A histidine in the last helix of the target marked this site, with a short C-terminal tail on one side and a patch of leucines and phenylalanines nearby. The target was the tol-pal system-associated acyl-CoA thioesterase from Hoeflea, and the binder was a nanobody. All structures and outcomes here were computed, and none was checked at the bench.

Target sequence: MKETLAGELAGNGHRLMQRVYYEDTDFSGVVYHARYLHFLERGRTDFLRCLGINQSELAGGDGDGLAFVVYHIDITFRAAARMDDILEIKTEPARLTGVRLVLDQKIVCNDKELIDATVTVATVDRQGRLTRMPKDTAHMFGF

Starting nanobody: QVQLQESGGGLVQPGGSLRLSCAASGTSISKSSMGWYRQAPGKERELVASINFIGKTIYAESVEGRFTISRDNVKNTLYLQMNSLKPEDTAMYYCRDQTRHSWGQGTQVTVSS

Structure prediction before any mutation:
Amino acid sequence: MKETLAGELAGNGHRLMQRVYYEDTDFSGVVYHARYLHFLERGRTDFLRCLGINQSELAGGDGDGLAFVVYHIDITFRAAARMDDILEIKTEPARLTGVRLVLDQKIVCNDKELIDATVTVATVDRQGRLTRMPKDTAHMFGF
Amino acid sequence: QVQLQESGGGLVQPGGSLRLSCAASGTSISKSSMGWYRQAPGKERELVASINFIGKTIYAESVEGRFTISRDNVKNTLYLQMNSLKPEDTAMYYCRDQTRHSWGQGTQVTVSS
Repeated sequence: MKETLAGELAGNGHRLMQRVYYEDTDFSGVVYHARYLHFLERGRTDFLRCLGINQSELAGGDGDGLAFVVYHIDITFRAAARMDDILEIKTEPARLTGVRLVLDQKIVCNDKELIDATVTVATVDRQGRLTRMPKDTAHMFGF
Repeated sequence: QVQLQESGGGLVQPGGSLRLSCAASGTSISKSSMGWYRQAPGKERELVASINFIGKTIYAESVEGRFTISRDNVKNTLYLQMNSLKPEDTAMYYCRDQTRHSWGQGTQVTVSS
């Protein structure tokens, strides 16, 4: 029996639900803006899990020594979330340009868009050098 | 538990056609990256064709233009249409759920005059 513990593939991408907890908020009573980066990262990590791409094996196991590192984030904070809000974190591949994967991410609460982000991820080898994403891996992302 | 059952293999003459089927249970193939692989005696298993979770396809160079991968989401079945078959296509053909790393049992394709 397969059991889904977190997010799921949806459309051309992925969605993950995230409850906001007390620790995510700051003195103003809303989610501290840097916490949204953690939520986005969880969405990306769970997306890879759903695709069958095991990051721990890529980075440190018997694999080819491939790792994904964030190169650039363009993020817009449109509205705030509060404790006990249920956030929908959406991730969709936008384009692949050899050594860079561009992901569009959004955070939505009650059909209201809170966060828009464009995240550029680079693929690197064990030595930290840029390397082309393998064709099979690119295909799994939807390319 | 994902289960994959291949069928449609057999003996065919050069230039002939076969259609392989892979019935899936325990998962929806519409949300998976699915592939056909083959292994000839004494050789390593190789990717023949793949269809990703959004429906895009890739093919090994040796079969491009001759083979077509497709799926029927209603029947939860993956297909490989093999046309213009050559003796070098002789192999055991396997269905794989690439997302869940699951393999079928295989179906033999033999191309011989």

Numbering runs sequentially along each chain, with no antibody scheme. At the start, the nanobody's CDR2 made most of the contacts. Its S50, N52 and I58 gathered around that histidine, target H139, while F53 lay against target L9, N12 and L51. Binder I54 touched target N12 and G142, and K56 hydrogen-bonded to the G142 backbone. From CDR3, H101 reached the backbone of target G52. Each candidate was compared with the parent, meaning the best design up to that point.

With S50E+R100G, the binder was predicted to be far looser than the parent. No reliable pose emerged. S50 had hydrogen-bonded to target H139, whereas R100 in CDR3 had no steady contact. A longer, negative side chain may have fitted poorly so close to target D136, but glycine could also have loosened CDR3, so neither mutation could be blamed alone.

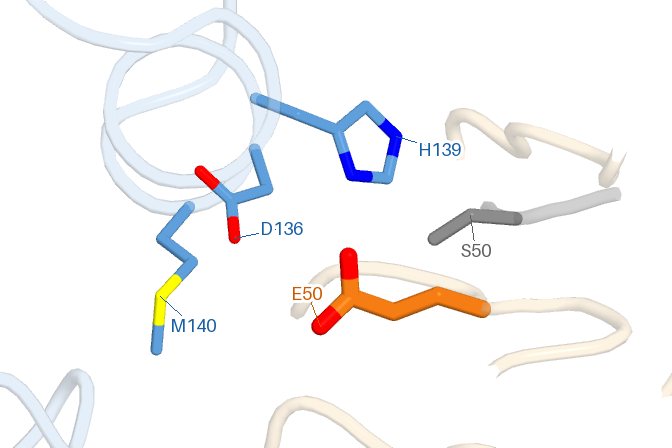
S50E near target D136, H139 and M140, with the old side chain in gray, the new one in orange and target residues in blue. In every panel, a dashed line is a polar contact in that particular model; a bond that most other predictions lack is treated as absent in the text.

I54Y worsened predicted binding. The isoleucine had rested against target N12 and G142, and with tyrosine the complex had no dependable placement. A rigid aromatic ring was probably too bulky for the space between those loop residues.

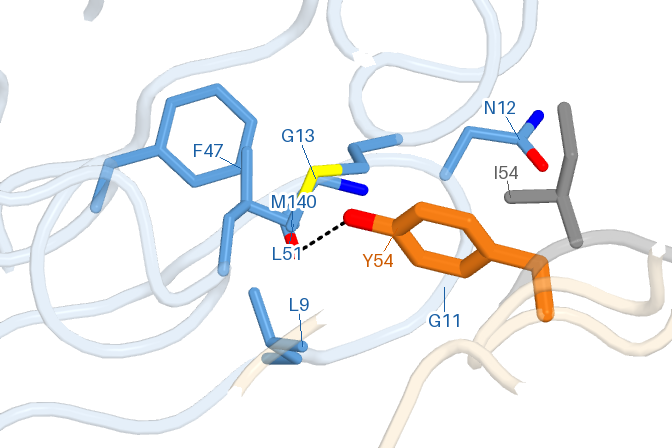
I54Y with target L9, N12, F47, L51 and their neighbors.

After K56I, the modelled binder held the target more loosely than the parent did. Lysine had donated a hydrogen bond to the backbone of target G142, which an isoleucine side chain cannot do, and the pose became uncertain. The target's tail may suit a long, flexible, polar partner better than a branched hydrocarbon.

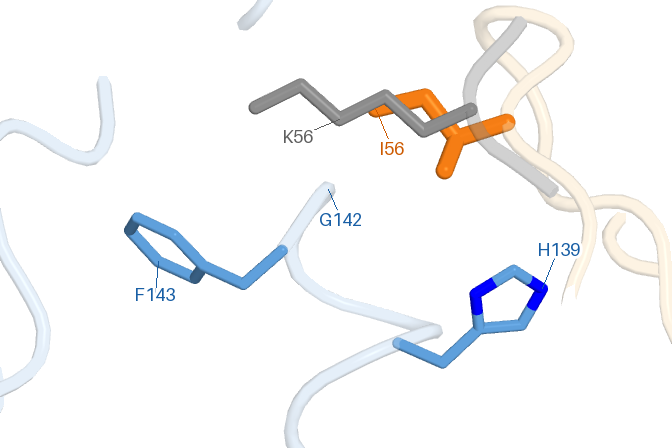
K56I beside target H139, G142 and F143.

F53W gave a binder likely to be tighter than the parent. Tryptophan kept the contacts with target L9, N12 and L51, extended to G13 and F47, and hydrogen-bonded to the backbone of M140, although binder I54 lost touch with N12. The indole plausibly filled more of this largely hydrophobic pocket while offering an NH that phenylalanine lacks. This candidate became the parent.

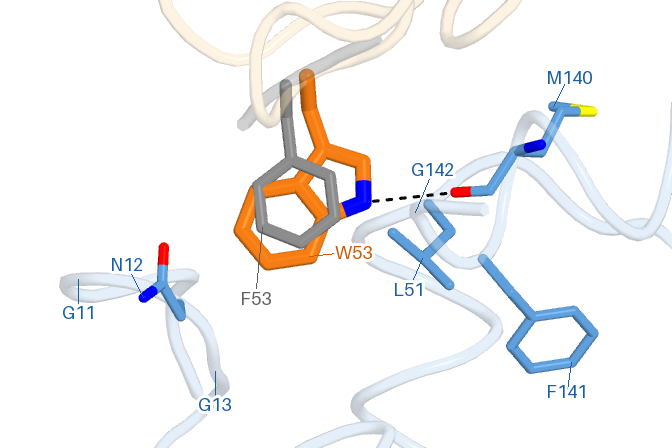
F53W among target N12, G13, L51, M140 and nearby residues.

N52M sharply worsened predicted binding. Asparagine had sat against target H139, with hydrogen bonds involving the backbones of both residues, and the methionine candidate found no trustworthy pose. Swapping a compact amide for a longer nonpolar chain probably disrupted that close polar fit.

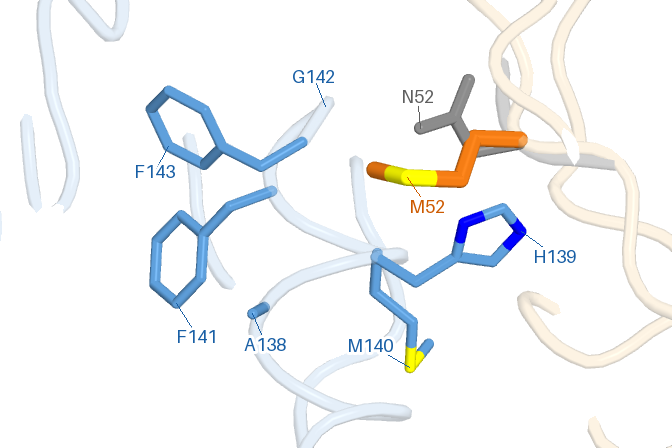
N52M laid onto the parent's pose, beside target A138 through F143.

After W53F+I58Y, the predicted grip was looser than the parent's. Phenylalanine retreated to target L9, N12 and L51, giving up the rest of the pocket and the M140 hydrogen bond. Tyrosine at binder position 58 leaned on H139 as isoleucine had. Undoing the earlier tryptophan gain could account for the result, leaving the tyrosine's own effect unknown.

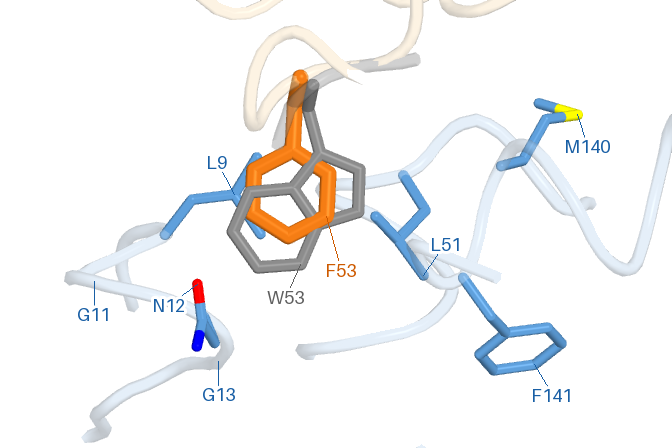
W53F with target L9, N12, L51, M140 and their neighbors.

I58P+R96V also came out likely looser than the parent. Proline still touched target H139, and position 96 in CDR3 had no steady contact before or after. Around H139, binder N52 gained a hydrogen bond and S50 lost a backbone one. These shifts explained little, and either proline's backbone constraint or the loss of arginine might have unsettled the nanobody itself.

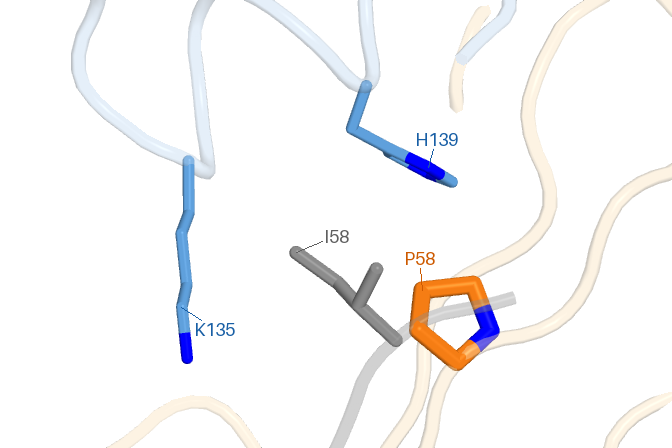
I58P next to target K135 and H139.

I58R+H101K improved predicted binding. Where isoleucine had touched only target H139, arginine also lay along K135 and formed a salt bridge with D136. Lysine kept the histidine's hydrogen bond to the backbone of target G52. Elsewhere, binder W53 gained a hydrogen bond to the F141 backbone, and S50 lost its backbone bond to H139. The salt bridge was a tempting explanation, but this pair could not show which mutation mattered. Both were carried forward.

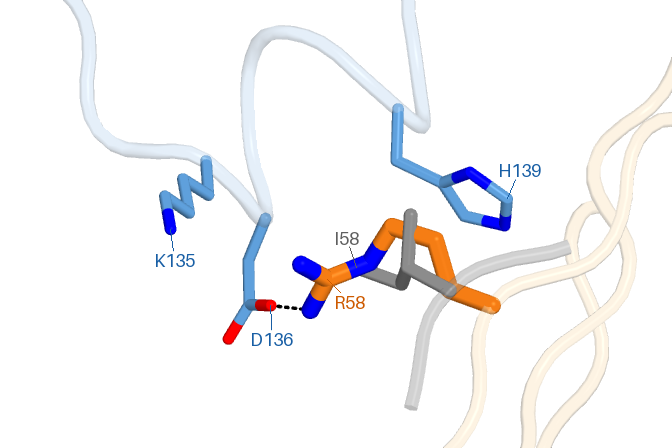
I58R alongside target K135, D136 and H139.

After I51T, the binder was expected to hold on about as tightly as the parent. Both side chains only grazed target H139. Threonine retains isoleucine's branched shape near the backbone, and its added polarity apparently mattered little. The parent kept I51.

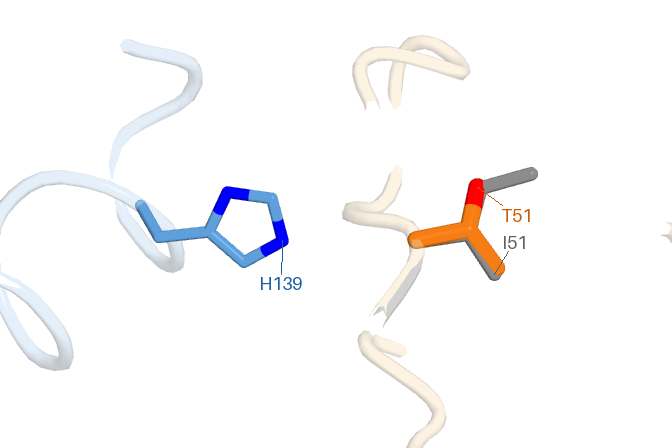
I51T near target H139.

I51V was likewise predicted to be on par with the parent, and was not kept. Valine brushed target H139 as lightly as isoleucine did, so trimming a carbon removed nothing obvious from the interface.

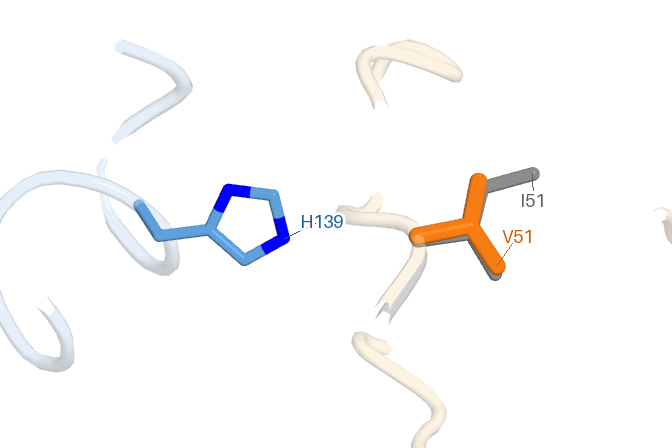
I51V near target H139.

N52S+I54S made predicted binding much worse. In the parent, N52 hydrogen-bonded to target H139 and nestled against it and G142, while I54 also covered G142. With both shortened to serine, no convincing pose remained. Lost surface against the helix end and tail was a plausible cause, though the individual contributions could not be separated.

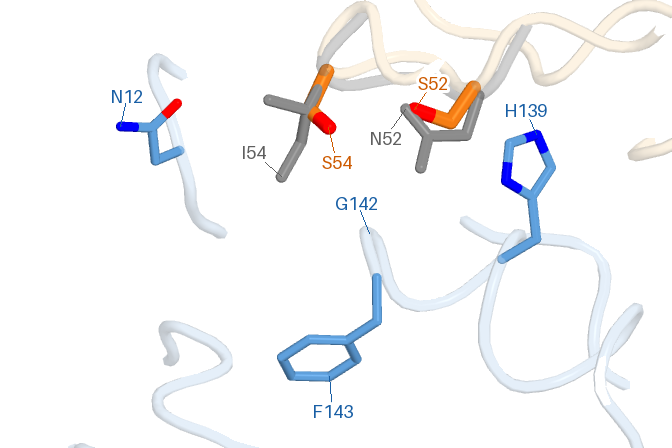
N52S+I54S laid onto the parent's pose, with target N12, H139, G142 and F143.

After I51D, the computed hold was looser than the parent's. The residue itself still hardly met target H139, but binder N52 lost its backbone hydrogen bond to H139, and W53 lost its bond to the F141 backbone. Since threonine and valine had been tolerated, I read this as an indirect effect, with a charged residue disturbing the support for CDR2.

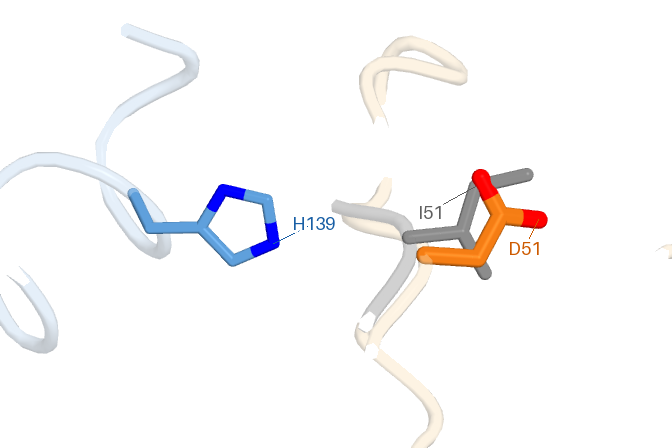
I51D near target H139.

I54W left the binder likely far looser than the parent. Instead of touching target G142 as isoleucine had, tryptophan lay against K90, T91, E92, D104, Q105 and K106 in a different pose. Together with the tyrosine result, this suggested that the original site had no room for a large ring at position 54.

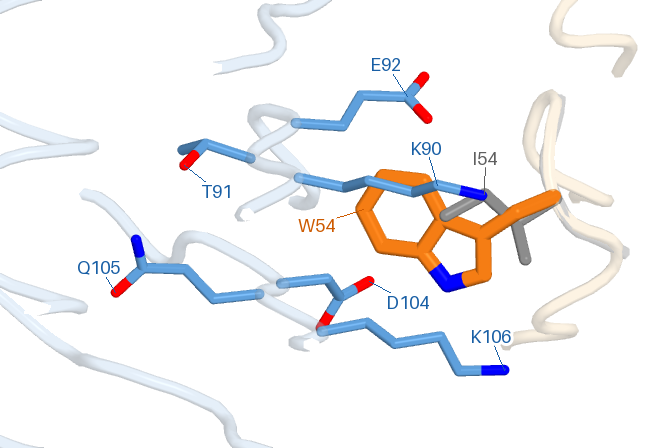
I54W with target K90 to E92 and D104 to K106, the old binder laid onto the new pose.

S33T improved binding in the prediction. This CDR1 serine had only skimmed target M140, and threonine lightly touched H139 as well. Binder K31 gained a hydrogen bond to the backbone of target L9, while W53 lost its bond to F141. The direct contacts were too faint to explain much, so the extra methyl may have worked by settling CDR1 against the target. This became the new parent.

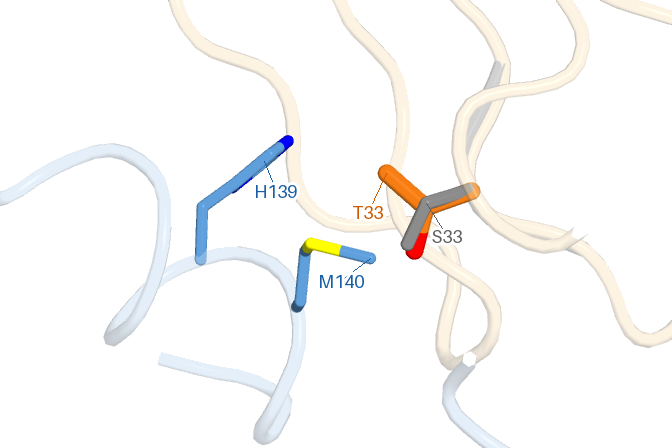
S33T beside target H139 and M140.

After W53M+K101S, the modelled binder held on far more loosely than the parent. Tryptophan had spanned target L9, N12, G13, F47, L51, P93 and F141 and hydrogen-bonded to the M140 backbone, but methionine reached only L9 and L51. Serine lost the lysine's bond to target G52, and binder K31 came away from L9. Both the pocket and the CDR3 contact were stripped back together, so either could have contributed.

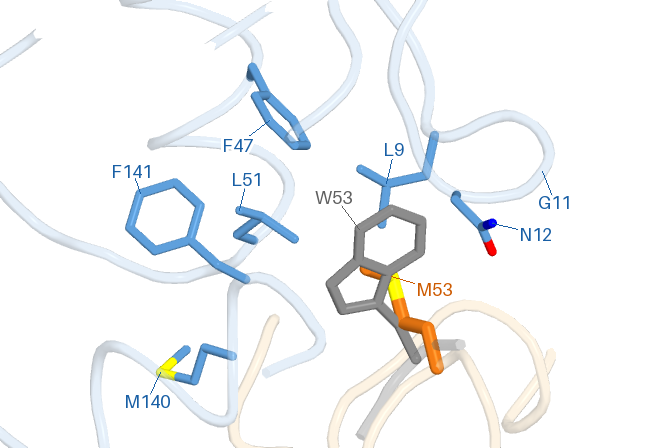
W53M among target L9, F47, L51, M140, F141 and nearby residues.

I54L+R58H was predicted to be roughly level with the parent. Leucine kept target G142 and added N12, and binder K56 regained a hydrogen bond to the G142 backbone. Histidine retained H139 but lost K135 and the D136 salt bridge. The gains may have offset the losses, or neither may have mattered much. The parent stayed unchanged.

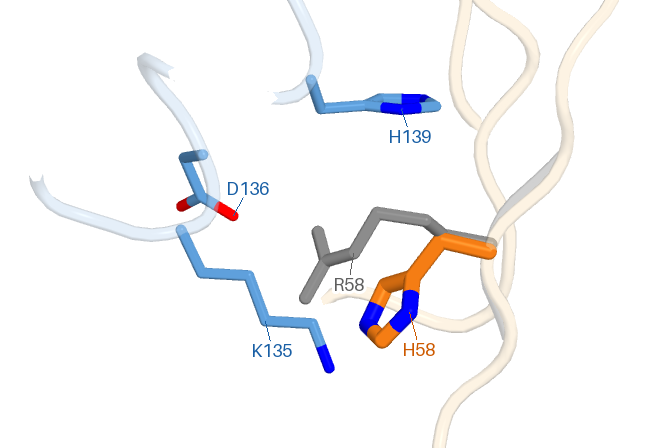
R58H beside target K135, D136 and H139.

S50Y greatly worsened predicted binding. The serine's hydrogen bond to target H139 gave way to a ring pressed against D136 and H139, and binder R58 lost its salt bridge. New contacts from binder K56 to H139 and from Q98 to M140 did not compensate. The likeliest reading was that a large side chain crowded the helix where a small hydroxyl had fitted.

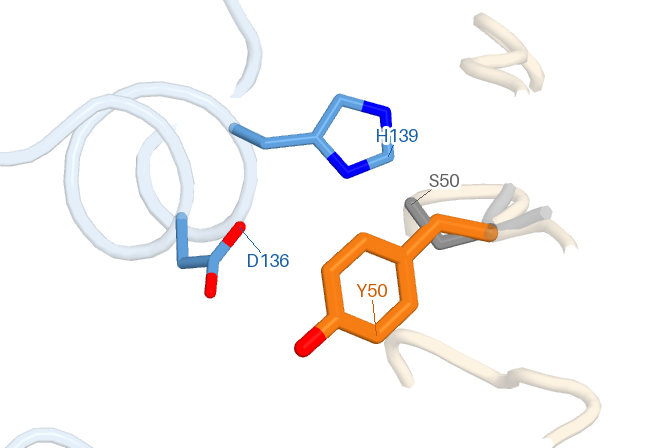
S50Y next to target D136 and H139.

After R58Q, the expected hold was about as tight as the parent's, and arginine stayed. Glutamine still lay against target H139 but had neither the K135 contact nor the D136 salt bridge. This single mutation suggested that the charge pair was dispensable, perhaps because an exposed salt bridge competes with water. It also cautioned against crediting that bridge for the earlier I58R+H101K gain.

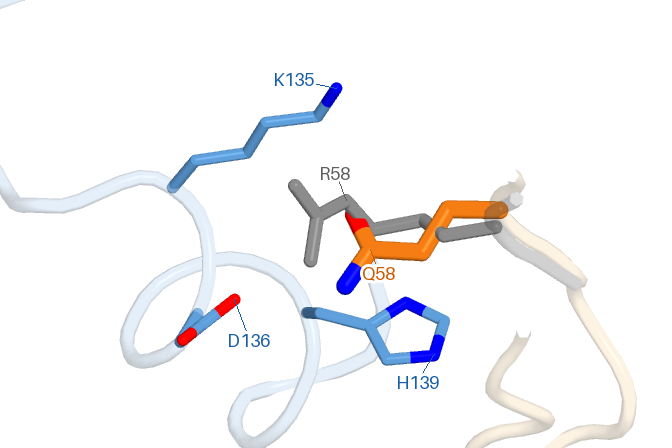
R58Q beside target K135, D136 and H139.

The best design overall carried S33T+F53W+I58R+H101K. It was predicted to bind far better than the starting nanobody, with a confidently modelled interface.

Final nanobody: QVQLQESGGGLVQPGGSLRLSCAASGTSISKSTMGWYRQAPGKERELVASINWIGKTRYAESVEGRFTISRDNVKNTLYLQMNSLKPEDTAMYYCRDQTRKSWGQGTQVTVSS

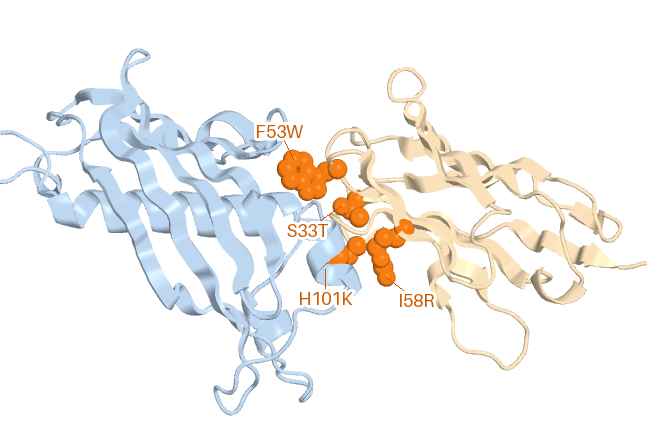
The final complex, with the target in pale blue, the binder in pale orange and side chains that differ from the start as orange spheres.

Taken together, the predictions favored a broad aromatic side chain in the pocket lined by target L9, F47, L51 and F141. Tryptophan at binder position 53 did best, covering that surface and hydrogen-bonding to the M140 backbone. Around target H139 they favored compact polar partners, S50 and N52. Position 58 also lay against that histidine, and there glutamine served about as well as arginine. Toward the target's tail, the preference was for a medium aliphatic residue at 54, isoleucine or possibly leucine, and for keeping K56, which ended up against F143.

At the edges, the favored design had threonine at 33, K31 reaching target L9, T99 against target L51, and K101 hydrogen-bonding to the backbone of target G52, though only the threonine at 33 was tested alone. Binder position 51 accepted isoleucine, valine or threonine. The changes the predictions argued against were bulk at 50, methionine at 52, a smaller side chain at 53, large rings at 54, isoleucine at 56 and aspartate at 51.